# Side-chain requirements of a minibinder against a Cupriavidus adhesin

The target is an adhesin from Cupriavidus, possibly a single domain of it: MGNTASASGNNSTAIGANTKATHDNSVALGAGSETDRANSVSVGTAGNERQITNVAAGTAATDAVNVSQLQSGLNDVQNAAINYTNQQVNNVRRDAYAGTASAMAMAALPQATLPGRGMVAMGGGTYGGQSAVALGLSKMSESGRWVFKAQATSNTRGNVGVAAGAGFHW

The starting design is a minibinder of 76 residues: NIIKVDEKGNPEITFHASSPLEAAMGKRAAKIFLELLKILFITLKEEEDEEIKVTVDGEVFTMRYDAKSNSASVSN

Predicted complex (target, then binder):
Amino acid sequence: MGNTASASGNNSTAIGANTKATHDNSVALGAGSETDRANSVSVGTAGNERQITNVAAGTAATDAVNVSQLQSGLNDVQNAAINYTNQQVNNVRRDAYAGTASAMAMAALPQATLPGRGMVAMGGGTYGGQSAVALGLSKMSESGRWVFKAQATSNTRGNVGVAAGAGFHW
Amino acid sequence: NIIKVDEKGNPEITFHASSPLEAAMGKRAAKIFLELLKILFITLKEEEDEEIKVTVDGEVFTMRYDAKSNSASVSN
């Protein structure tokens, strides 16, 4: 029963009992370790892997990284993504609330109620911390059967909007 | 905030702003409102001359419609 280290690859190194460094420029390190390709260091075999412990944080592009570095990097990426997402959600929410305030301001505008007469109107609205103003013009036909209106709005997010409508009395 | 009629019967809207944000909001609303009215009066071929003024923080925006030519302008 041999305690054999086999370094059969060119420029190979095998350290430990029953090691097999059979690839060029390879290292098999630790009892029972076998290489599986050239230009590599193997510290075990498939299904019988070893951990490499006491690894200092990598700094150069070809250094190994340790678990602490990976966890820190993943946390940093996650935190950046969360912060970006929260910022975008808040911006969309503010725009939605400002749009709602604009619609409320336009909905509050009175309209012309006297035949042959026009009305100019102004209104305001607030929703979810956003505010809006609206301006309107309406006119009732001489017969009193038609009403036309046009409206415009702006809000605290700088959005603008317009609306128009017509009605018929029978 | 004030809606009134001048000596010629034309409506005037004055928006009193208490902050730069309110002033900007009112000016945007005034500009787009008067541009919308310009398009509507031309499209509907209104029979009479019309003038509508909106004042925001001292700045006057005016829409004038000329019925003979069926044309309109917005100025400030």

The site lies mostly on target strands, between Val120 and Ala163. The binder's strands meet target Val120, Ala121, Met122, Val133 and Leu135, while its helix runs from the target's loop residue Thr156, past Ser154 and Ala152, to Leu137. All structures and outcomes described here come from computation, not from measurement. Each step is compared with the working design, the best variant up to that point.

## The helix and its surroundings

The first step, I52M, alters an isoleucine in the binder's third strand that has no stable contact with the target. The variant underperforms the starting design in silico and cannot be placed reliably on the site. Contacts do not explain this, although a β-branched side chain may support the strand better than flexible methionine.

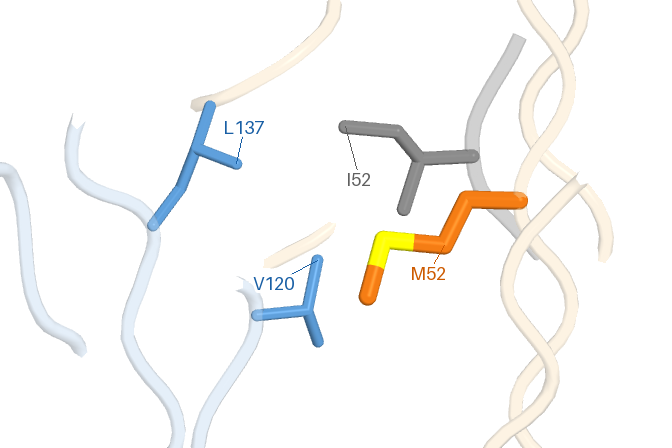
I52M near target Val120 and Leu137, with the old side chain in gray, the new one in orange and target residues in blue. Each close-up shows one of several predicted models, with close polar atoms joined by dashes; the discussion ignores those that don't recur across predictions.

In the binder's helix, L40N replaces a leucine that only grazes target Ala150. This change underperforms in silico, leaving the binding mode uncertain. Asparagine is polar and a poor helix former, so it probably suits neither the helix nor the nonpolar target surface nearby.

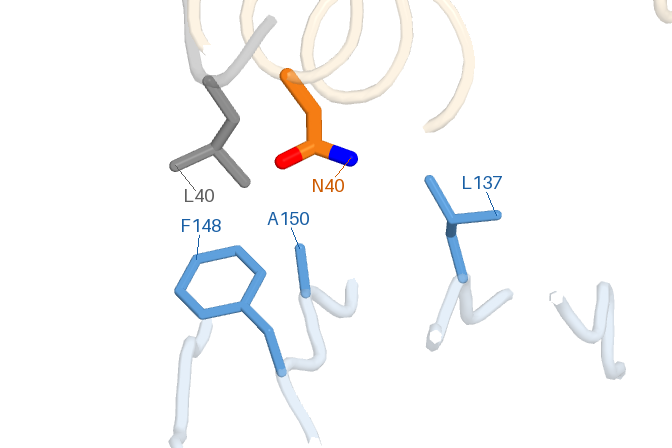
L40N with target Leu137, Phe148 and Ala150.

Near the start of the helix, binder Leu21 rests against target Thr156, and L21Y makes it aromatic. In silico, the result underperforms the working design. No dependable complex emerges, perhaps because the larger, rigid ring is hard to fit beside the target's loop.

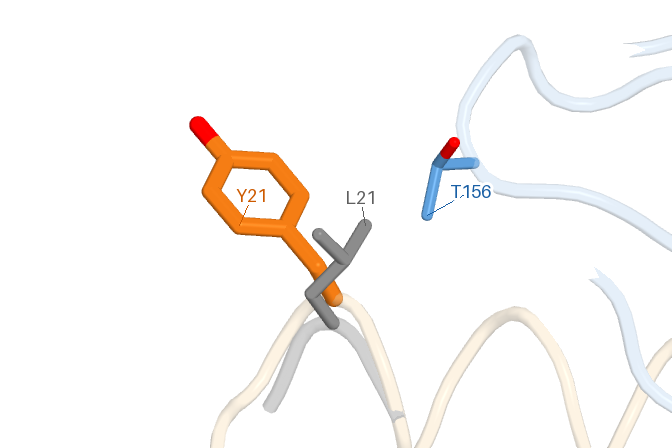
L21Y beside target Thr156.

The change I32T puts a smaller, more polar residue where the helix meets target Ala152 and Val160. It outperforms the working design in silico and is carried forward. Binder Thr32 still touches Ala152 but gives up Val160, and the backbone of binder Met25 gains a hydrogen bond to target Ser154. Less bulk here may let the helix settle more favorably against the strands.

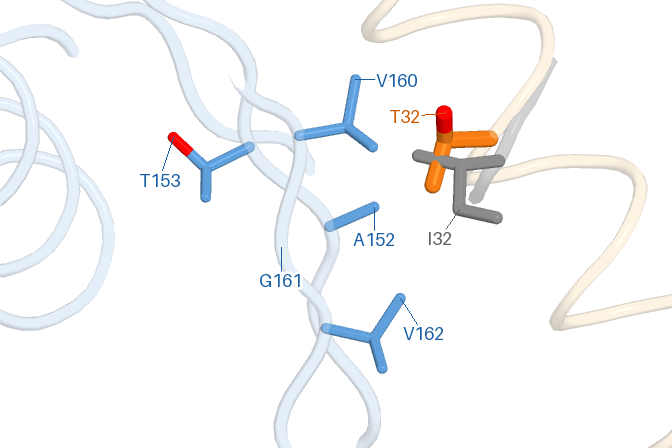
I32T among target Ala152, Thr153, Val160 and Val162.

Farther along the helix, I42L exchanges one isomer for another at a position with no persistent target contact. The variant is about level with the working design in silico, and Ile42 stays. Leucine does not engage the target either, which probably explains the indifference.

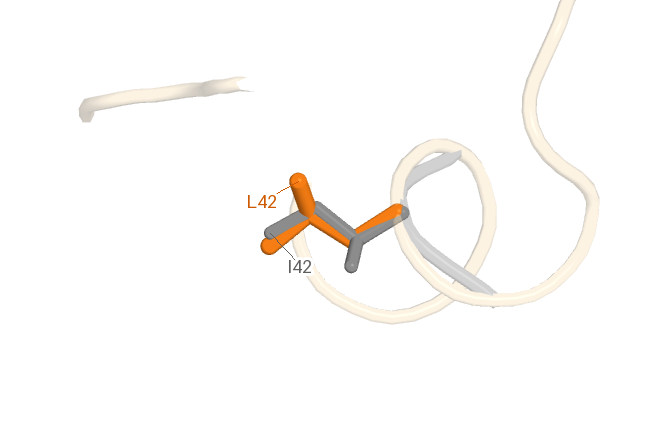
I42L, with no target residue close enough to be drawn.

## The amino terminus and nearby strands

The binder's terminal Asn1 lies against target Met122, and N1W gives it a large indole ring. The variant underperforms by a wide margin in silico, with no trustworthy placement on the target. Although tryptophan often pairs well with methionine, this position may lack room for it.

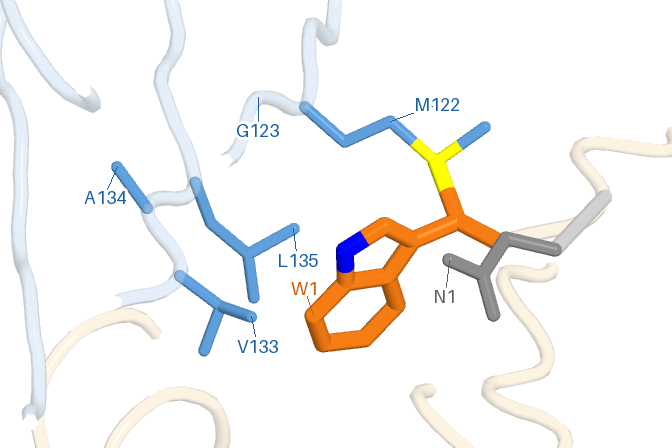
N1W with target Met122, Gly123, Val133 and Leu135.

The next step combines N1F, at the same contact with target Met122, and I13L, where the binder's second strand touches target Val120 and Leu135. Together they greatly underperform the working design in silico, and the complex is poorly defined. An aromatic residue may again crowd position 1, or leucine may fit the strand less well than isoleucine; the effects cannot be separated.

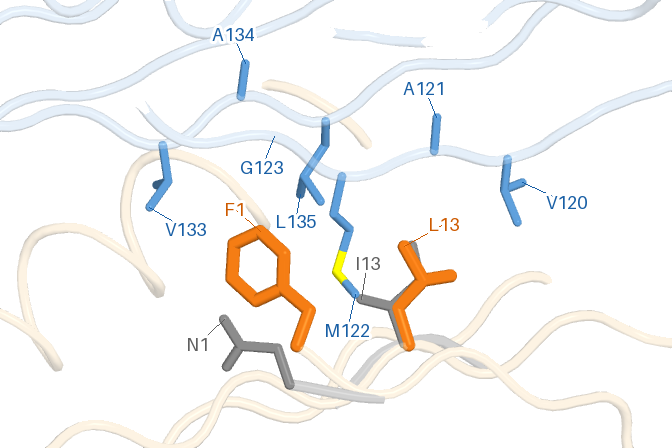
N1F and I13L near target Val120, Met122, Val133 and Leu135.

## The central face of the helix

Binder Phe33 spreads over target Leu135, Gly136, Leu137 and Ala152, and F33V exchanges its ring for a short branched group. In silico this variant underperforms severely, yielding no credible bound arrangement. Glycine leaves a hollow in a strand surface, and the ring probably fills the one at target Gly136 in a way that valine cannot.

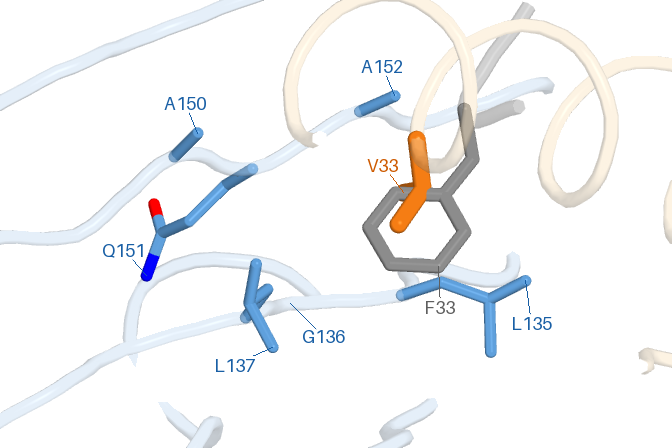
F33V over target Leu135, Gly136, Leu137 and Ala152.

Binder Arg28 forms hydrogen bonds to target Ser154 and the backbone of Asn155, while lying against Gly158 and Val160. With R28L, the design heavily underperforms in silico. Its position on the target becomes uncertain, plausibly because leucine offers nonpolar surface but no side-chain hydrogen bonds.

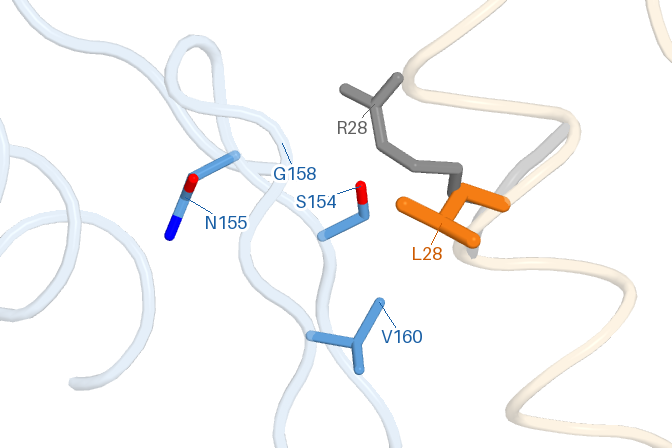
R28L with target Ser154, Asn155, Gly158 and Val160.

R28V substitutes a shorter, β-branched residue for the same arginine beside target Ser154 and Asn155. This too underperforms the working design by far in silico, and no reliable interface is obtained. Valine is less comfortable in a helix, but the likelier common cause is the loss of arginine's reach and hydrogen bonding.

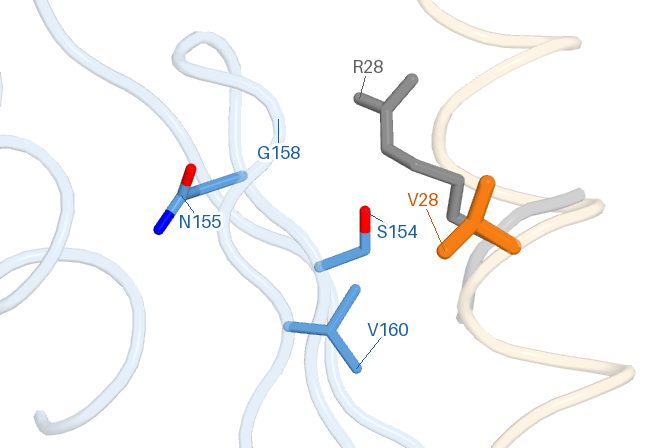
R28V facing target Ser154, Asn155, Gly158 and Val160.

## The flanks of the central contacts

I3K places a charge in the binder's first strand, where isoleucine touches target Ala121 and Met122, and the accompanying A30V enlarges a helix residue that just brushes target Leu135. The pair markedly underperforms in silico and finds no convincing position on the site. Burying lysine against nonpolar residues could be costly, as could crowding at position 30, but neither change is tested alone.

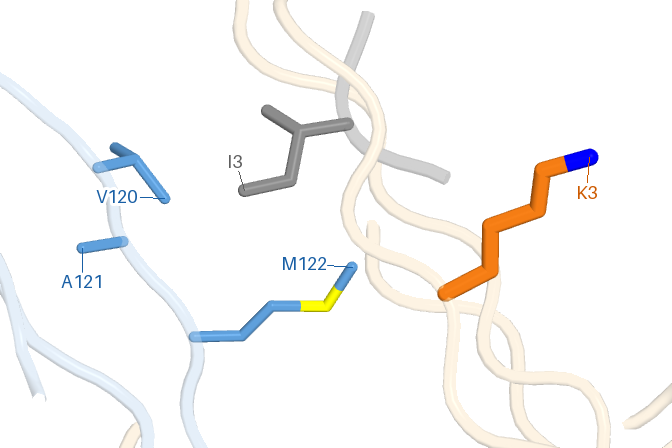
I3K near target Val120, Ala121 and Met122, with the variant superimposed on the earlier design's pose.

L40F introduces an aromatic ring at the helix position where leucine scarcely reaches target Ala150. The variant outperforms in silico and becomes the working design. Binder Phe40 contacts target Leu137, Phe148, Lys149 and Ala150, and binder Leu44 now meets Phe148 as well. The ring appears to cover a largely hydrophobic patch that leucine leaves open, which also fits the poorer result with small, polar asparagine.

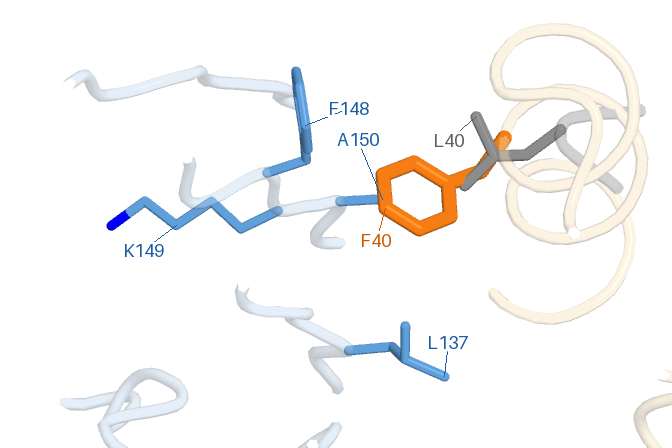
L40F with target Leu137, Phe148, Lys149 and Ala150.

Binder Ala30, in marginal contact with target Leu135, is lengthened by A30L. The new design strongly underperforms in silico, and its binding mode is unresolved. This position may have room only for a small side chain, a reading consistent with the earlier pair containing A30V. A light contact therefore need not indicate space to fill.

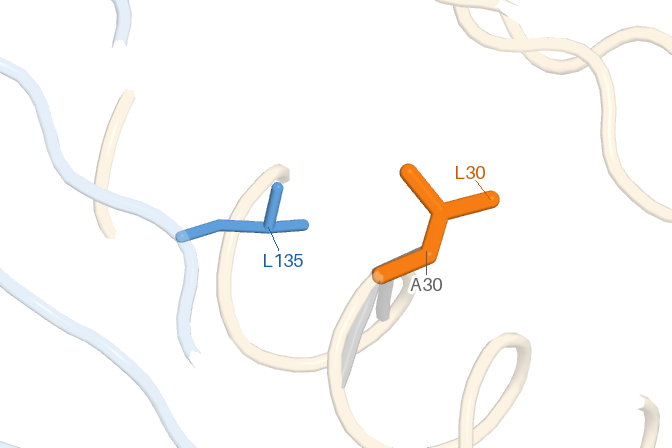
A30L beside target Leu135.

## The loop after the helix

Binder Glu46 lies against target Lys139 and forms a salt bridge with it in the working design. Changing it by E46Y gives a variant that underperforms substantially in silico. Tyrosine still touches the lysine but carries no negative charge, suggesting that contact alone cannot replace the ion pair.

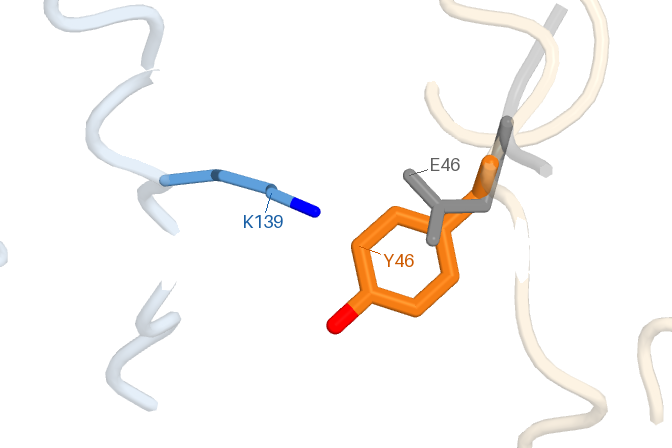
E46Y next to target Lys139.

E46L puts an aliphatic side chain in place of the same partner of target Lys139. It underperforms in silico, though less severely than tyrosine. Leucine makes no lasting target contact, and binder Ile52 loses the contact with target Leu137 that it has in the working design. Loss of the salt bridge probably harms both variants, but the contacts do not explain why tyrosine fares worse.

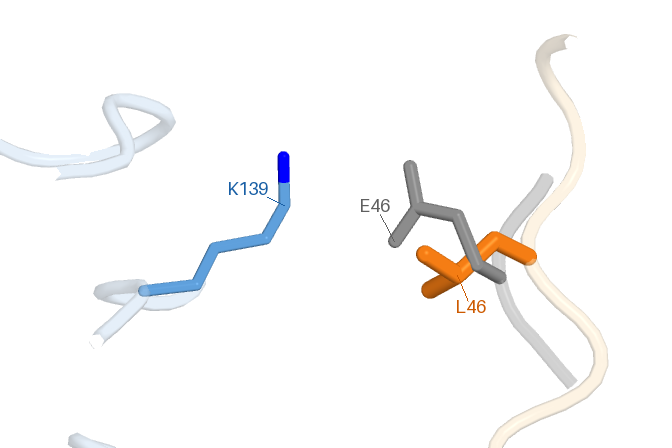
E46L next to target Lys139.

## Helix and strand contacts across the site

R28E reverses the charge of the binder arginine that bonds to target Ser154 and Asn155 and touches Gly158 and Val160. In silico, the variant greatly underperforms the working design. Glutamate retains only the Val160 contact, while binder Leu44 and Ile52 part from target Phe148 and Leu137, respectively. Like leucine and valine, glutamate lacks arginine's hydrogen-bond donors, and the distant losses suggest that those bonds help to orient the whole binder.

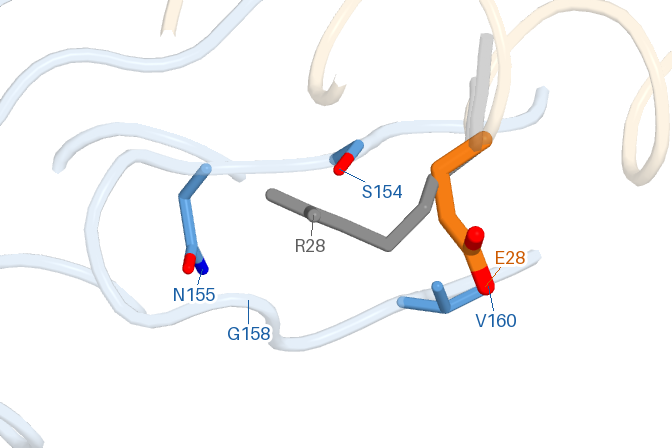
R28E with target Ser154, Asn155, Gly158 and Val160.

In the middle of the helix, binder Leu36 sits against target Ala150, Gln151 and Val162. The change L36K underperforms by a large margin in silico, and the model cannot settle on a bound structure. The likely cost is placing a charged amine on a mostly nonpolar surface with no acidic partner.

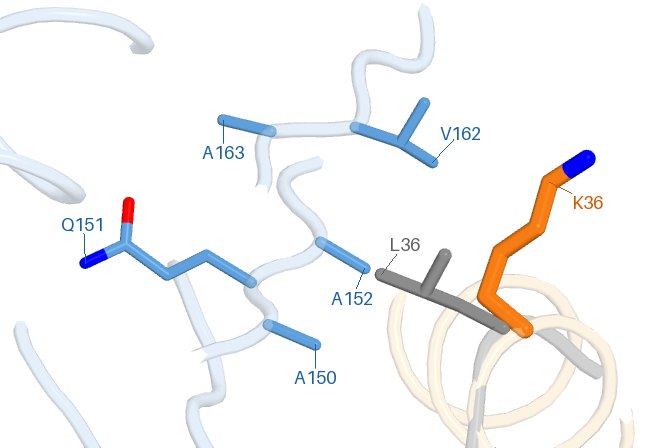
L36K among target Ala150, Gln151, Ala152 and Val162.

In the binder's first and second strands, I2E replaces an isoleucine that skims target Met122, and F15I replaces a phenylalanine lying on target Val133. The combination outperforms the working design in silico, and both changes are kept. Binder Glu2 remains at the fringe of Met122, whereas Ile15 contacts target Leu135 instead of Val133. Isoleucine may suit the strand and its hydrophobic neighbors, and glutamate may suit a peripheral position, but the gain cannot be assigned to either alone.

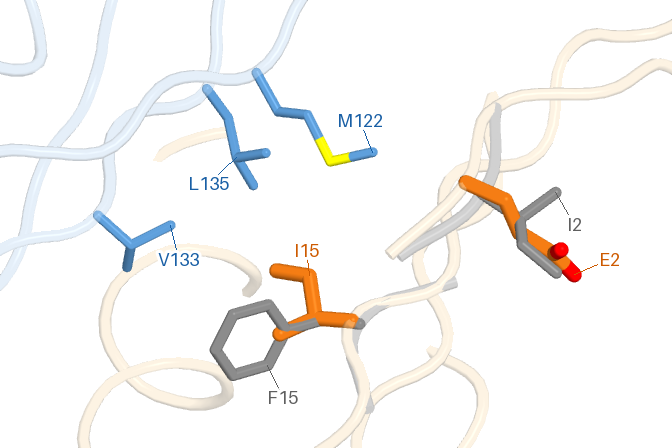
I2E and F15I with target Met122, Val133 and Leu135.

## The interface as a whole

The best design overall carries I2E, F15I, I32T and L40F: NEIKVDEKGNPEITIHASSPLEAAMGKRAAKTFLELLKIFFITLKEEEDEEIKVTVDGEVFTMRYDAKSNSASVSN

It far outperforms the starting design in silico, and its interface is predicted with confidence.

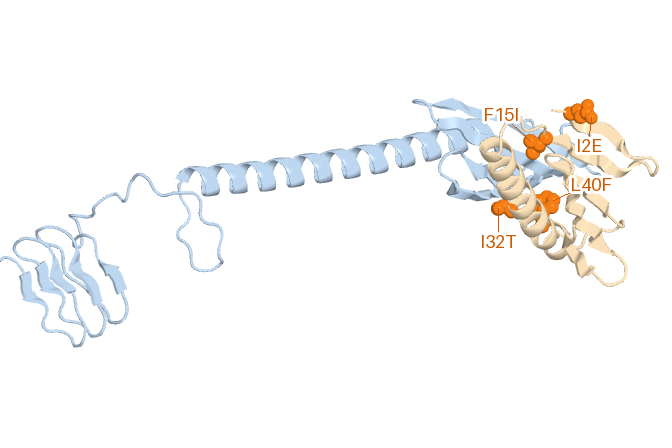
The whole final complex, with the target in pale blue, the binder in pale orange and the side chains that differ from the start as orange spheres.

The predictions favor a helix that presents a mostly hydrophobic face to the target's strands. That face has aromatic rings at binder position 33, over target Gly136, and position 40, beside target Phe148, with leucine between them at 36. Smaller residues are preferred nearby, threonine over isoleucine at 32 and alanine over leucine at 30. At the helix's near end, binder Leu21 and Met25 cover target Thr156. Alongside, the branched strand residues Ile3, Ile13, Ile15, Ile52 and Val54 of the binder extend the nonpolar surface across target Val120, Met122, Leu135 and Leu137.

The predictions also favor specific polar partners on either side of this surface: arginine at binder position 28, donating hydrogen bonds to target Ser154 and the Asn155 backbone, and glutamate at 46, paired with target Lys139. They disfavor replacing either partner, placing aromatic bulk at binder positions 1 or 21, exchanging Ile52 for methionine, shrinking Phe33, or putting a charged or polar residue on the hydrophobic face at 36 or 40.